# Recognition of serine protease inhibitor Kazal-type 1 by a nanobody

The target was serine protease inhibitor Kazal-type 1.

Target sequence: MALVALQHVESSQTRDQTYGEESTYSPNCHQYSLPGCPRDFNPVCGSDLSTYPNECTLCMKIREDGRDIKIIRSGPC

Starting nanobody, numbered sequentially along its chain: QVQLQESGGGLVQPGGSLRLSCAASGFTLSNYYNYWVRQAPEKGLEWVSTIFPDDGTTYYKDSVKGRFTVSRDNAKNTLYLQMNSLKPEDAAQYYCAALYLGDGLLLDYRGQGTQVTVSS

All structures and binding effects described here were computed, and none was measured.

## The CDR loops and target P53

In round 1, relative to the starting template, S30R did not appreciably alter the predicted association with the target. Neither serine nor the longer, charged arginine made a lasting contact from this CDR1 position, which suggested that it lay outside the interface. The starting design remained the template, the best design so far.

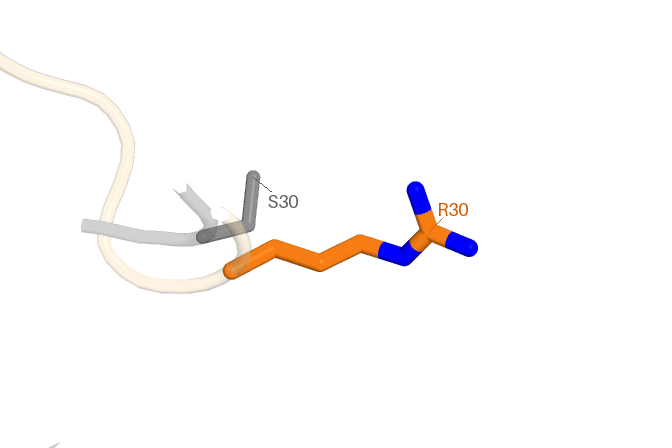
S30R is shown with the old side chain gray and the new one orange; target residues, blue in other close-ups, are too distant to appear. Each close-up shows one of several predicted models, with close polar atoms joined by dashes; the discussion ignores those that don't recur across predictions.

In round 2, our model suggested that L99V hindered recognition of the target. The CDR3 leucine had rested against target T51 and P53. Valine is shorter and branches nearer the backbone, so it may have fitted this loop less well, although the variant could not be placed reliably. The template was kept.

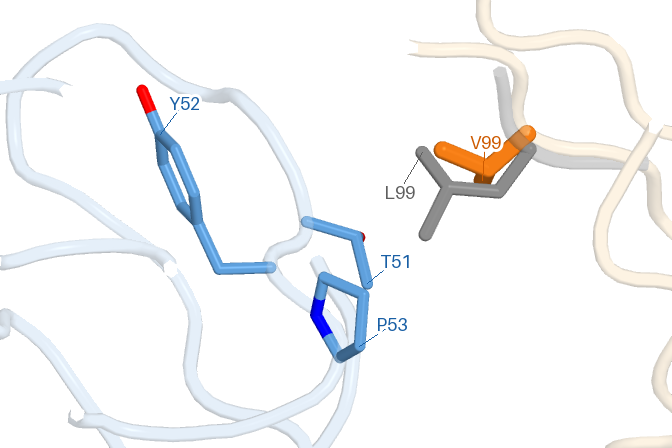
L99V is overlaid on the earlier pose beside target T51, Y52 and P53.

Engineered into the template in round 3, S30R, F52Y and L99V loosened predicted binding and were set aside. Binder F52, in CDR2, had lain against target R39, D40 and F41. Tyrosine retained the ring and added a hydroxyl, but that change and the peripheral arginine did not rescue the valine variant, whose placement stayed uncertain.

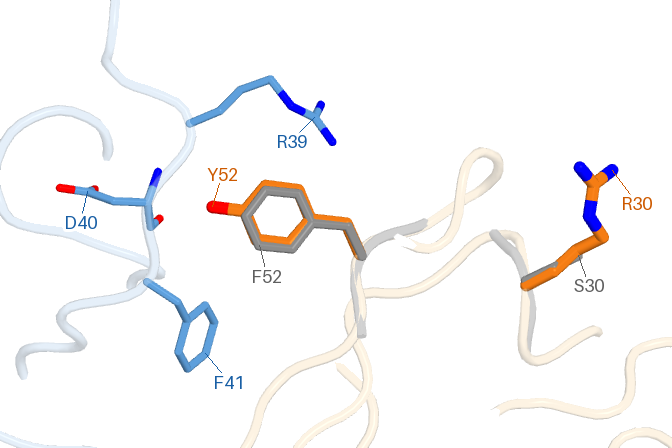
F52Y and S30R are superimposed on the earlier pose, with target R39, D40 and F41.

In round 4, Y33N, L101I and L107S weakened the computed association relative to the template and were dropped. Binder Y33 had covered target F41 and P53, binder L101 had met target P53 and T57, and binder L107 had no regular partner. Trading an aromatic ring for a small amide plausibly removed useful nonpolar surface, but no dependable complex emerged and no single mutation could be blamed.

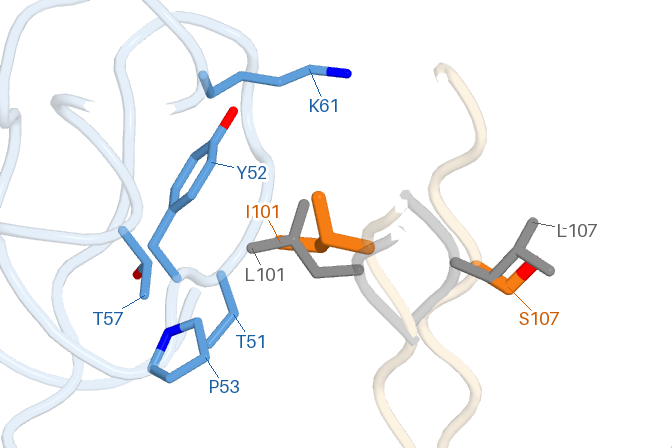
L101I and L107S are laid onto the earlier pose, with target T51, Y52, P53, T57 and K61.

## The target's R39 to F41 loop and the CDR3 flank

For round 5, our model suggested that F52L had little effect on recognition. Leucine kept contact with target R39 but gave up D40 and F41. Binder Y33 gained packing against target R39 and a hydrogen bond to its backbone, while binder Y59 lost its bond to that backbone and binder V37 left target P76. These exchanges may have roughly cancelled, and the template kept its phenylalanine.

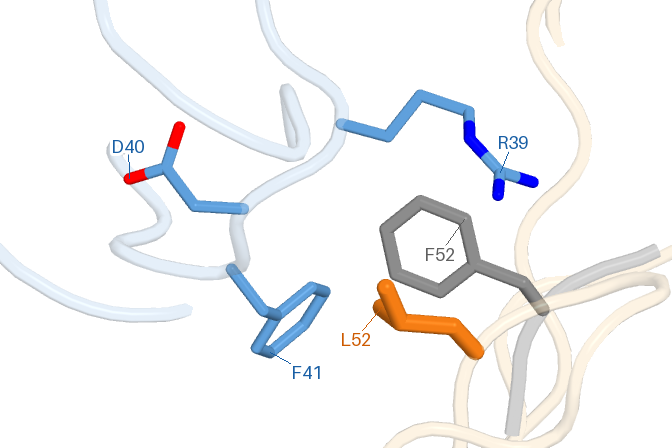
F52L appears beside target R39, D40 and F41.

Introduced together in round 6, Y35H, T50S and Y59N loosened modelled binding and were not retained. All three original side chains had touched target F41. Binder Y35 had also reached target P76, and binder Y59 had met target D40 and the R39 backbone. Smaller, more polar replacements probably left the target's phenyl ring less well enclosed, though the resulting geometry was uncertain.

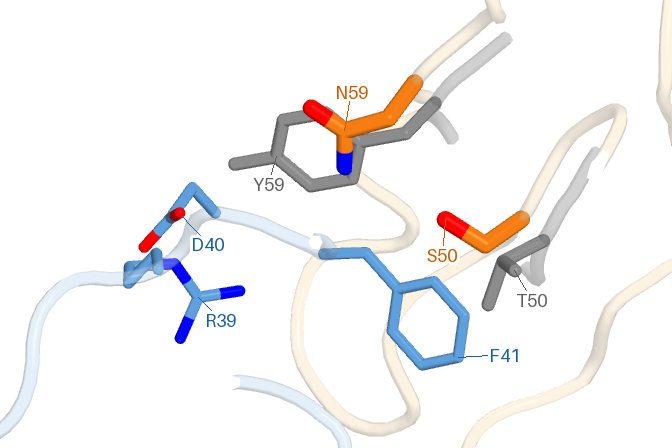
Y59N and T50S are shown with target R39, D40 and F41.

In round 7, Y35V, G104D and L106Y weakened the predicted association relative to the template, which stayed in place. Valine removed a ring from against target F41 and P76, while tyrosine added bulk where leucine had met target S50 and Y52. The backbone of binder G104 had hydrogen-bonded to target K61. Aspartate might attract that lysine, but it also restricts backbone shape. Without a trustworthy structure or single mutants, these effects could not be separated.

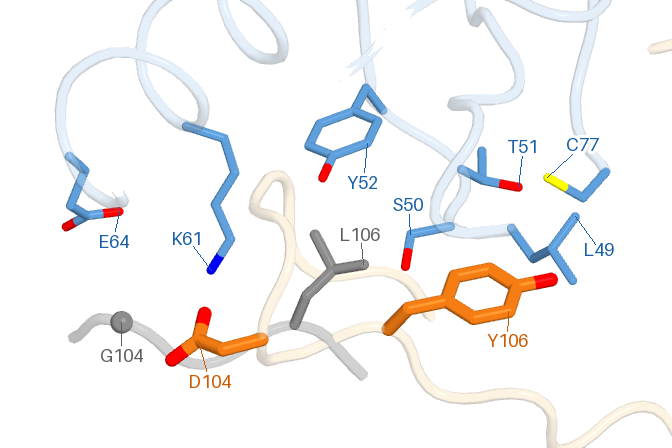
L106Y and G104D are overlaid on the earlier pose near target residues including S50, Y52, K61 and E64.

In round 8, our model suggested that F52Y, L99V and Y100G enhanced recognition, and this variant became the template. The nanobody shifted, and its new Y52 kept the packing of phenylalanine while hydrogen-bonding to the backbone of target R39 and F41. Binder V99 met target F41 as well as T51 and P53. Binder G100 just grazed target P53, where the tyrosine had made no lasting contact.

Elsewhere, hydrogen bonds appeared between binder Y33 and the target R39 backbone, the binder P53 backbone and target R39, and binder D108 and the target T51 backbone. Binder V37 and W47 lost touch with target P76 and F41, respectively, and binder Y59 lost its hydrogen bond. Because F52Y and L99V had fared poorly alongside S30R, glycine may have given CDR3 the freedom to accommodate them, but Y100G was never tested alone.

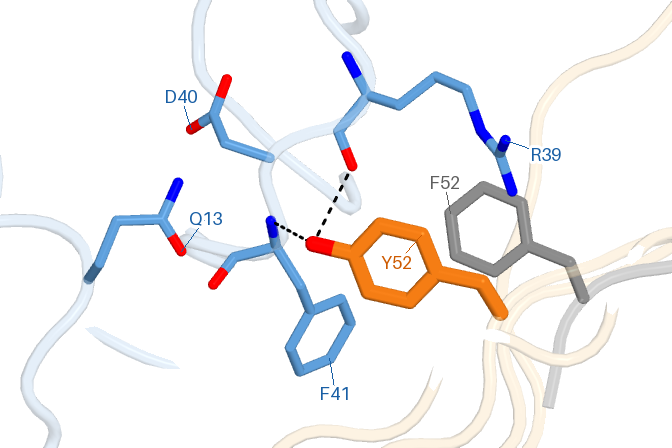
F52Y is shown among target Q13, R39, D40 and F41.

## Around target F41, P53 and P76

Engineered into the new template in round 9, Y35R greatly loosened predicted binding and was discarded. The tyrosine had spanned target F41 and P76, two nonpolar rings well suited to an aromatic partner. A flexible, charged arginine was presumably costly to bury there, and the variant found no convincing orientation.

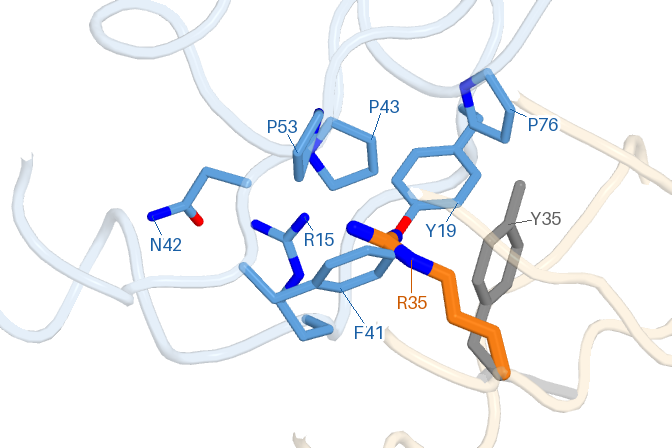
Y35R is superimposed on the earlier pose, with target residues including F41, P43 and P76.

In round 10, Y33N, V99L and D108H sharply weakened the computed association relative to the template and were rejected. They removed the binder tyrosine that linked target F41 and P53 to the R39 backbone, enlarged the valine beside those same rings, and replaced the aspartate bonded to target T51. Any of these could have contributed, and the new contacts could not be assigned.

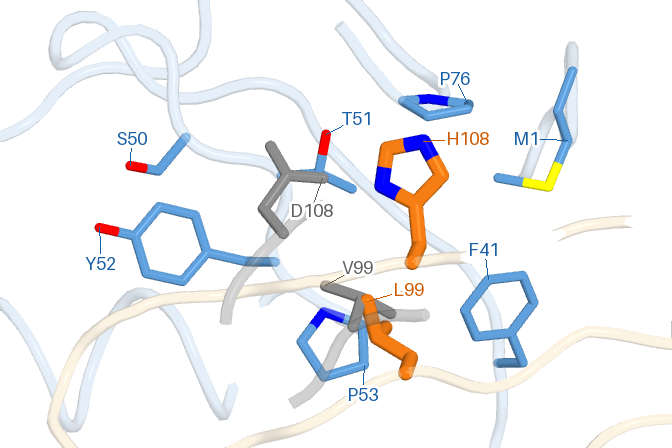
V99L and D108H appear with target residues including F41, T51, Y52 and P53.

For round 11, our model suggested that G102Q enhanced recognition, and the mutation was carried into the template. Neither glycine nor glutamine held a steady contact with the target. The nanobody shifted again, and binder D108 lost its hydrogen bond to the side chain of target T51 while keeping the one to its backbone. The contacts did not explain the gain. One possibility was that replacing glycine narrowed the range of shapes open to CDR3.

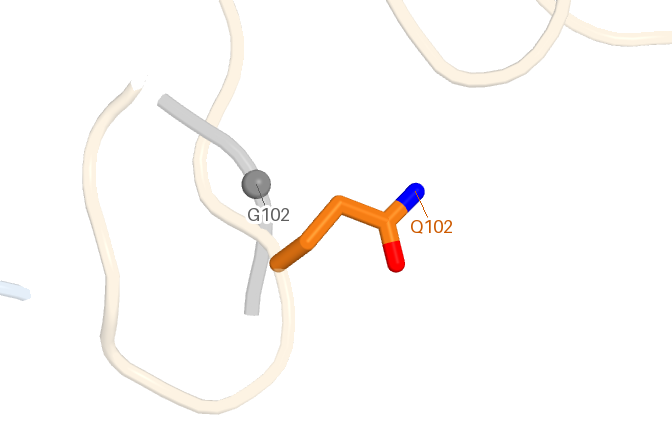
G102Q is shown with no target residue near enough to be drawn.

Built into this template in round 12, Y35W markedly loosened modelled binding, so tyrosine was kept. Tryptophan still offered an aromatic face to target F41 and P76, yet no reliable complex resulted. Its fused rings may have been too bulky. Taken with Y35R, this suggested that the site depended on the size and shape of tyrosine as well as its aromatic character.

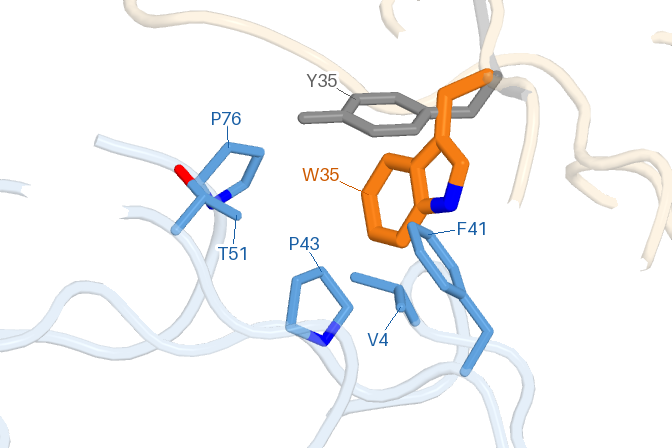
Y35W is laid onto the earlier pose near target V4, F41, P43, T51 and P76.

In round 13, Y33L, Y59R and L101H greatly weakened the predicted association relative to the template and were not adopted. Leucine could not reproduce the hydrogen bond from binder Y33 to the target R39 backbone. Histidine put a polar ring where binder L101 had leaned on T57, M60 and K61 of the target helix. Binder Y59 no longer had a regular partner, making the other two changes likelier causes, although the variant's placement was unresolved.

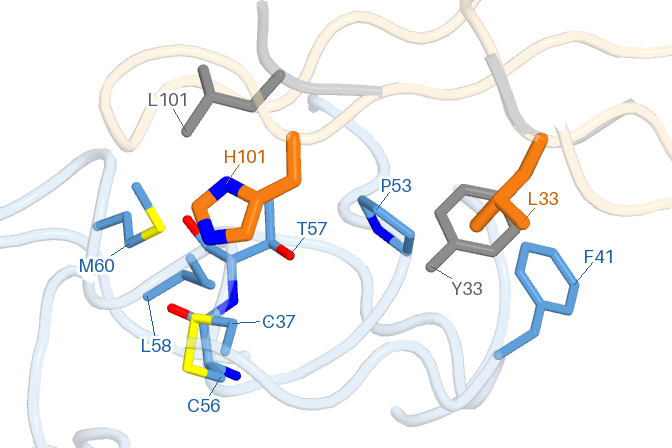
L101H and Y33L are overlaid on the earlier pose, with target residues including F41, P53, T57 and M60.

In round 14, our model suggested that Y33D severely hindered recognition, and the template was unchanged. This mutation isolated the tyrosine that covered target F41 and P53 while bonding to the R39 backbone. Aspartate was probably too short to do both and brought a charge to a nonpolar patch. No clear binding geometry emerged.

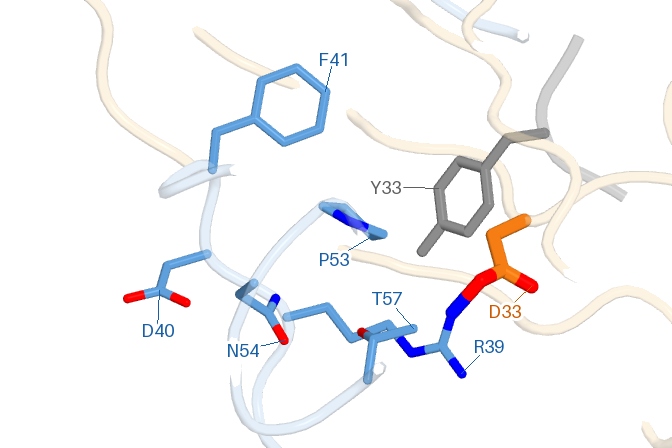
Y33D is shown with target residues including R39, D40, F41 and P53.

## The target's T51 strand and R39 backbone

Engineered into the template in round 15, Y52A, V99L and D108H greatly loosened predicted binding and were set aside. In a shifted complex, binder A52 only brushed target R39, without the tyrosine's bonds to the R39 and F41 backbone. Binder H108 still lay against target T51 but no longer bonded to its backbone. Binder L99 touched target F41 in place of target Y52, and binder L101 lost target M60.

New contacts did form: binder Y33 met target R39, binder W47 met target F41, and binder D54 made a salt bridge with target R39. They apparently could not make up for the losses, among which the backbone hydrogen bonds stood out.

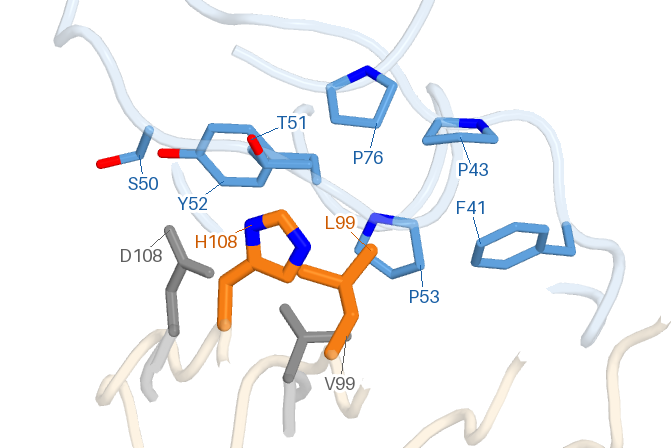
V99L and D108H are shown among target residues including F41, S50, T51, Y52 and P53.

In round 16, relative to the template, D108A strongly weakened the computed association, so aspartate stayed. It had both rested against target T51 and hydrogen-bonded to its backbone. A carboxylate is a good acceptor for an exposed strand amide, whereas a methyl group cannot accept a hydrogen bond. The variant could not be positioned with confidence, but the result suggested that this contact anchored CDR3.

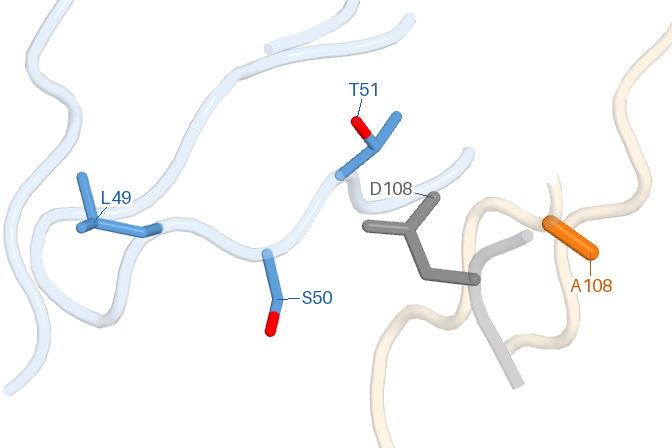
D108A is superimposed on the earlier pose beside target L49, S50 and T51.

For round 17, our model suggested that Y33A severely hindered recognition, and it was discarded. Alanine lacked both the ring that met target F41 and P53 and the hydroxyl suited to the R39 backbone, and it gave no dependable complex. Since it added no charge, losing the tyrosine seemed sufficient to explain much of the Y33D result too.

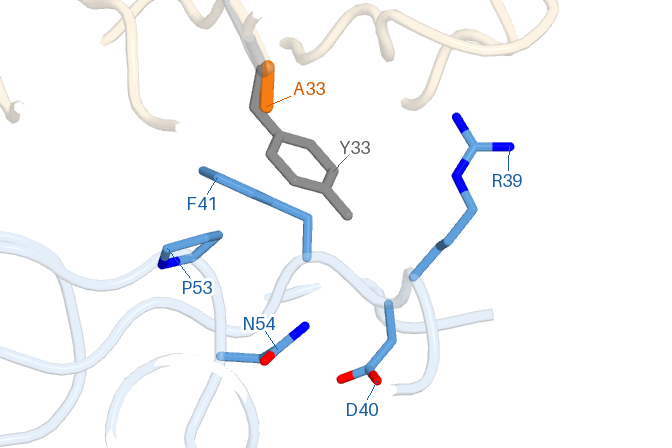
Y33A is laid onto the earlier pose near target R39, D40, F41, P53 and N54.

Introduced into the template in round 18, Y52F, D54G and V99L greatly loosened modelled binding and were not kept. Binder F52 lay against target R39, D40 and F41 but made no hydrogen bonds to their backbone. Binder L99 kept valine's partners, position 54 had no lasting contact before or after, and binder D108 regained its bond to the side chain of target T51. The missing hydroxyl was the most visible explanation, although leucine's bulk or a more flexible CDR2 could have contributed.

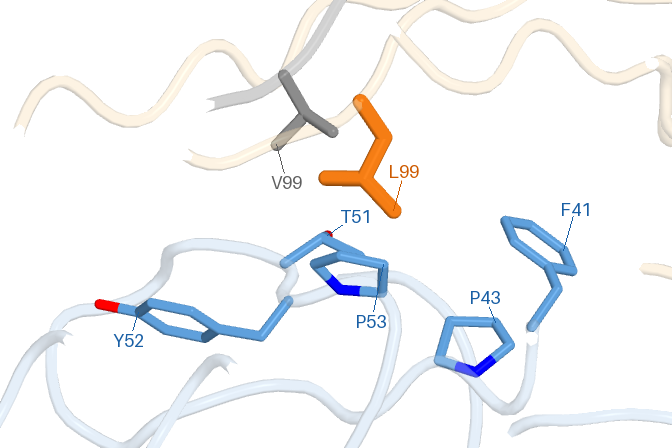
V99L appears with target F41, P43, T51, Y52 and P53.

## The interface as a whole

The best design was the template from round 11, carrying F52Y, L99V, Y100G and G102Q. It was predicted to bind far better than the starting nanobody, with moderate confidence in the modelled interface.

Final sequence: QVQLQESGGGLVQPGGSLRLSCAASGFTLSNYYNYWVRQAPEKGLEWVSTIYPDDGTTYYKDSVKGRFTVSRDNAKNTLYLQMNSLKPEDAAQYYCAAVGLQDGLLLDYRGQGTQVTVSS

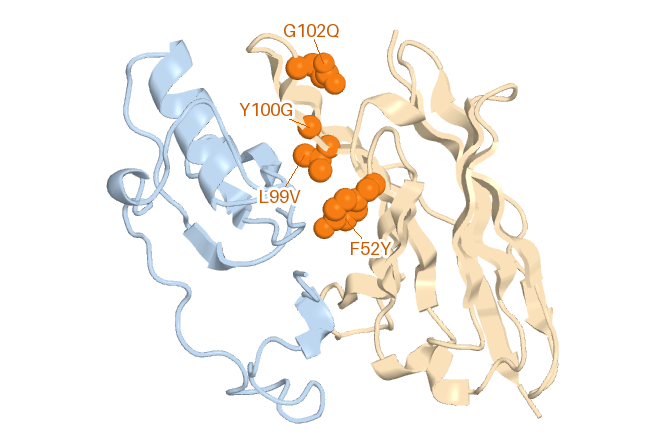
The final complex shows the target in pale blue and the binder in pale orange, with side chains that differ from the start as orange spheres.

The predictions favored a binder that surrounded target F41 with aromatic rings and hydrogen-bonded to the target's backbone. The clearest requirements were tyrosine at binder position 33, facing target R39, F41 and P53, tyrosine at 35, facing target F41 and P76, and aspartate at 108, facing target T51. Tyrosine at 52, valine at 99 and glycine at 100 were favored as a set, and glutamine at 102 helped without a steady contact. Binder L101 and G104 met the target helix, binder T50 touched target F41, and binder D55 paired with target R39, though none was tested alone.

The predictions argued against small or acidic residues at binder position 33, arginine or tryptophan at 35, and removal of the carboxylate at 108. They also cautioned against separating mutations favored together, since valine at 99 belonged to the best design yet weakened predicted binding when introduced by itself.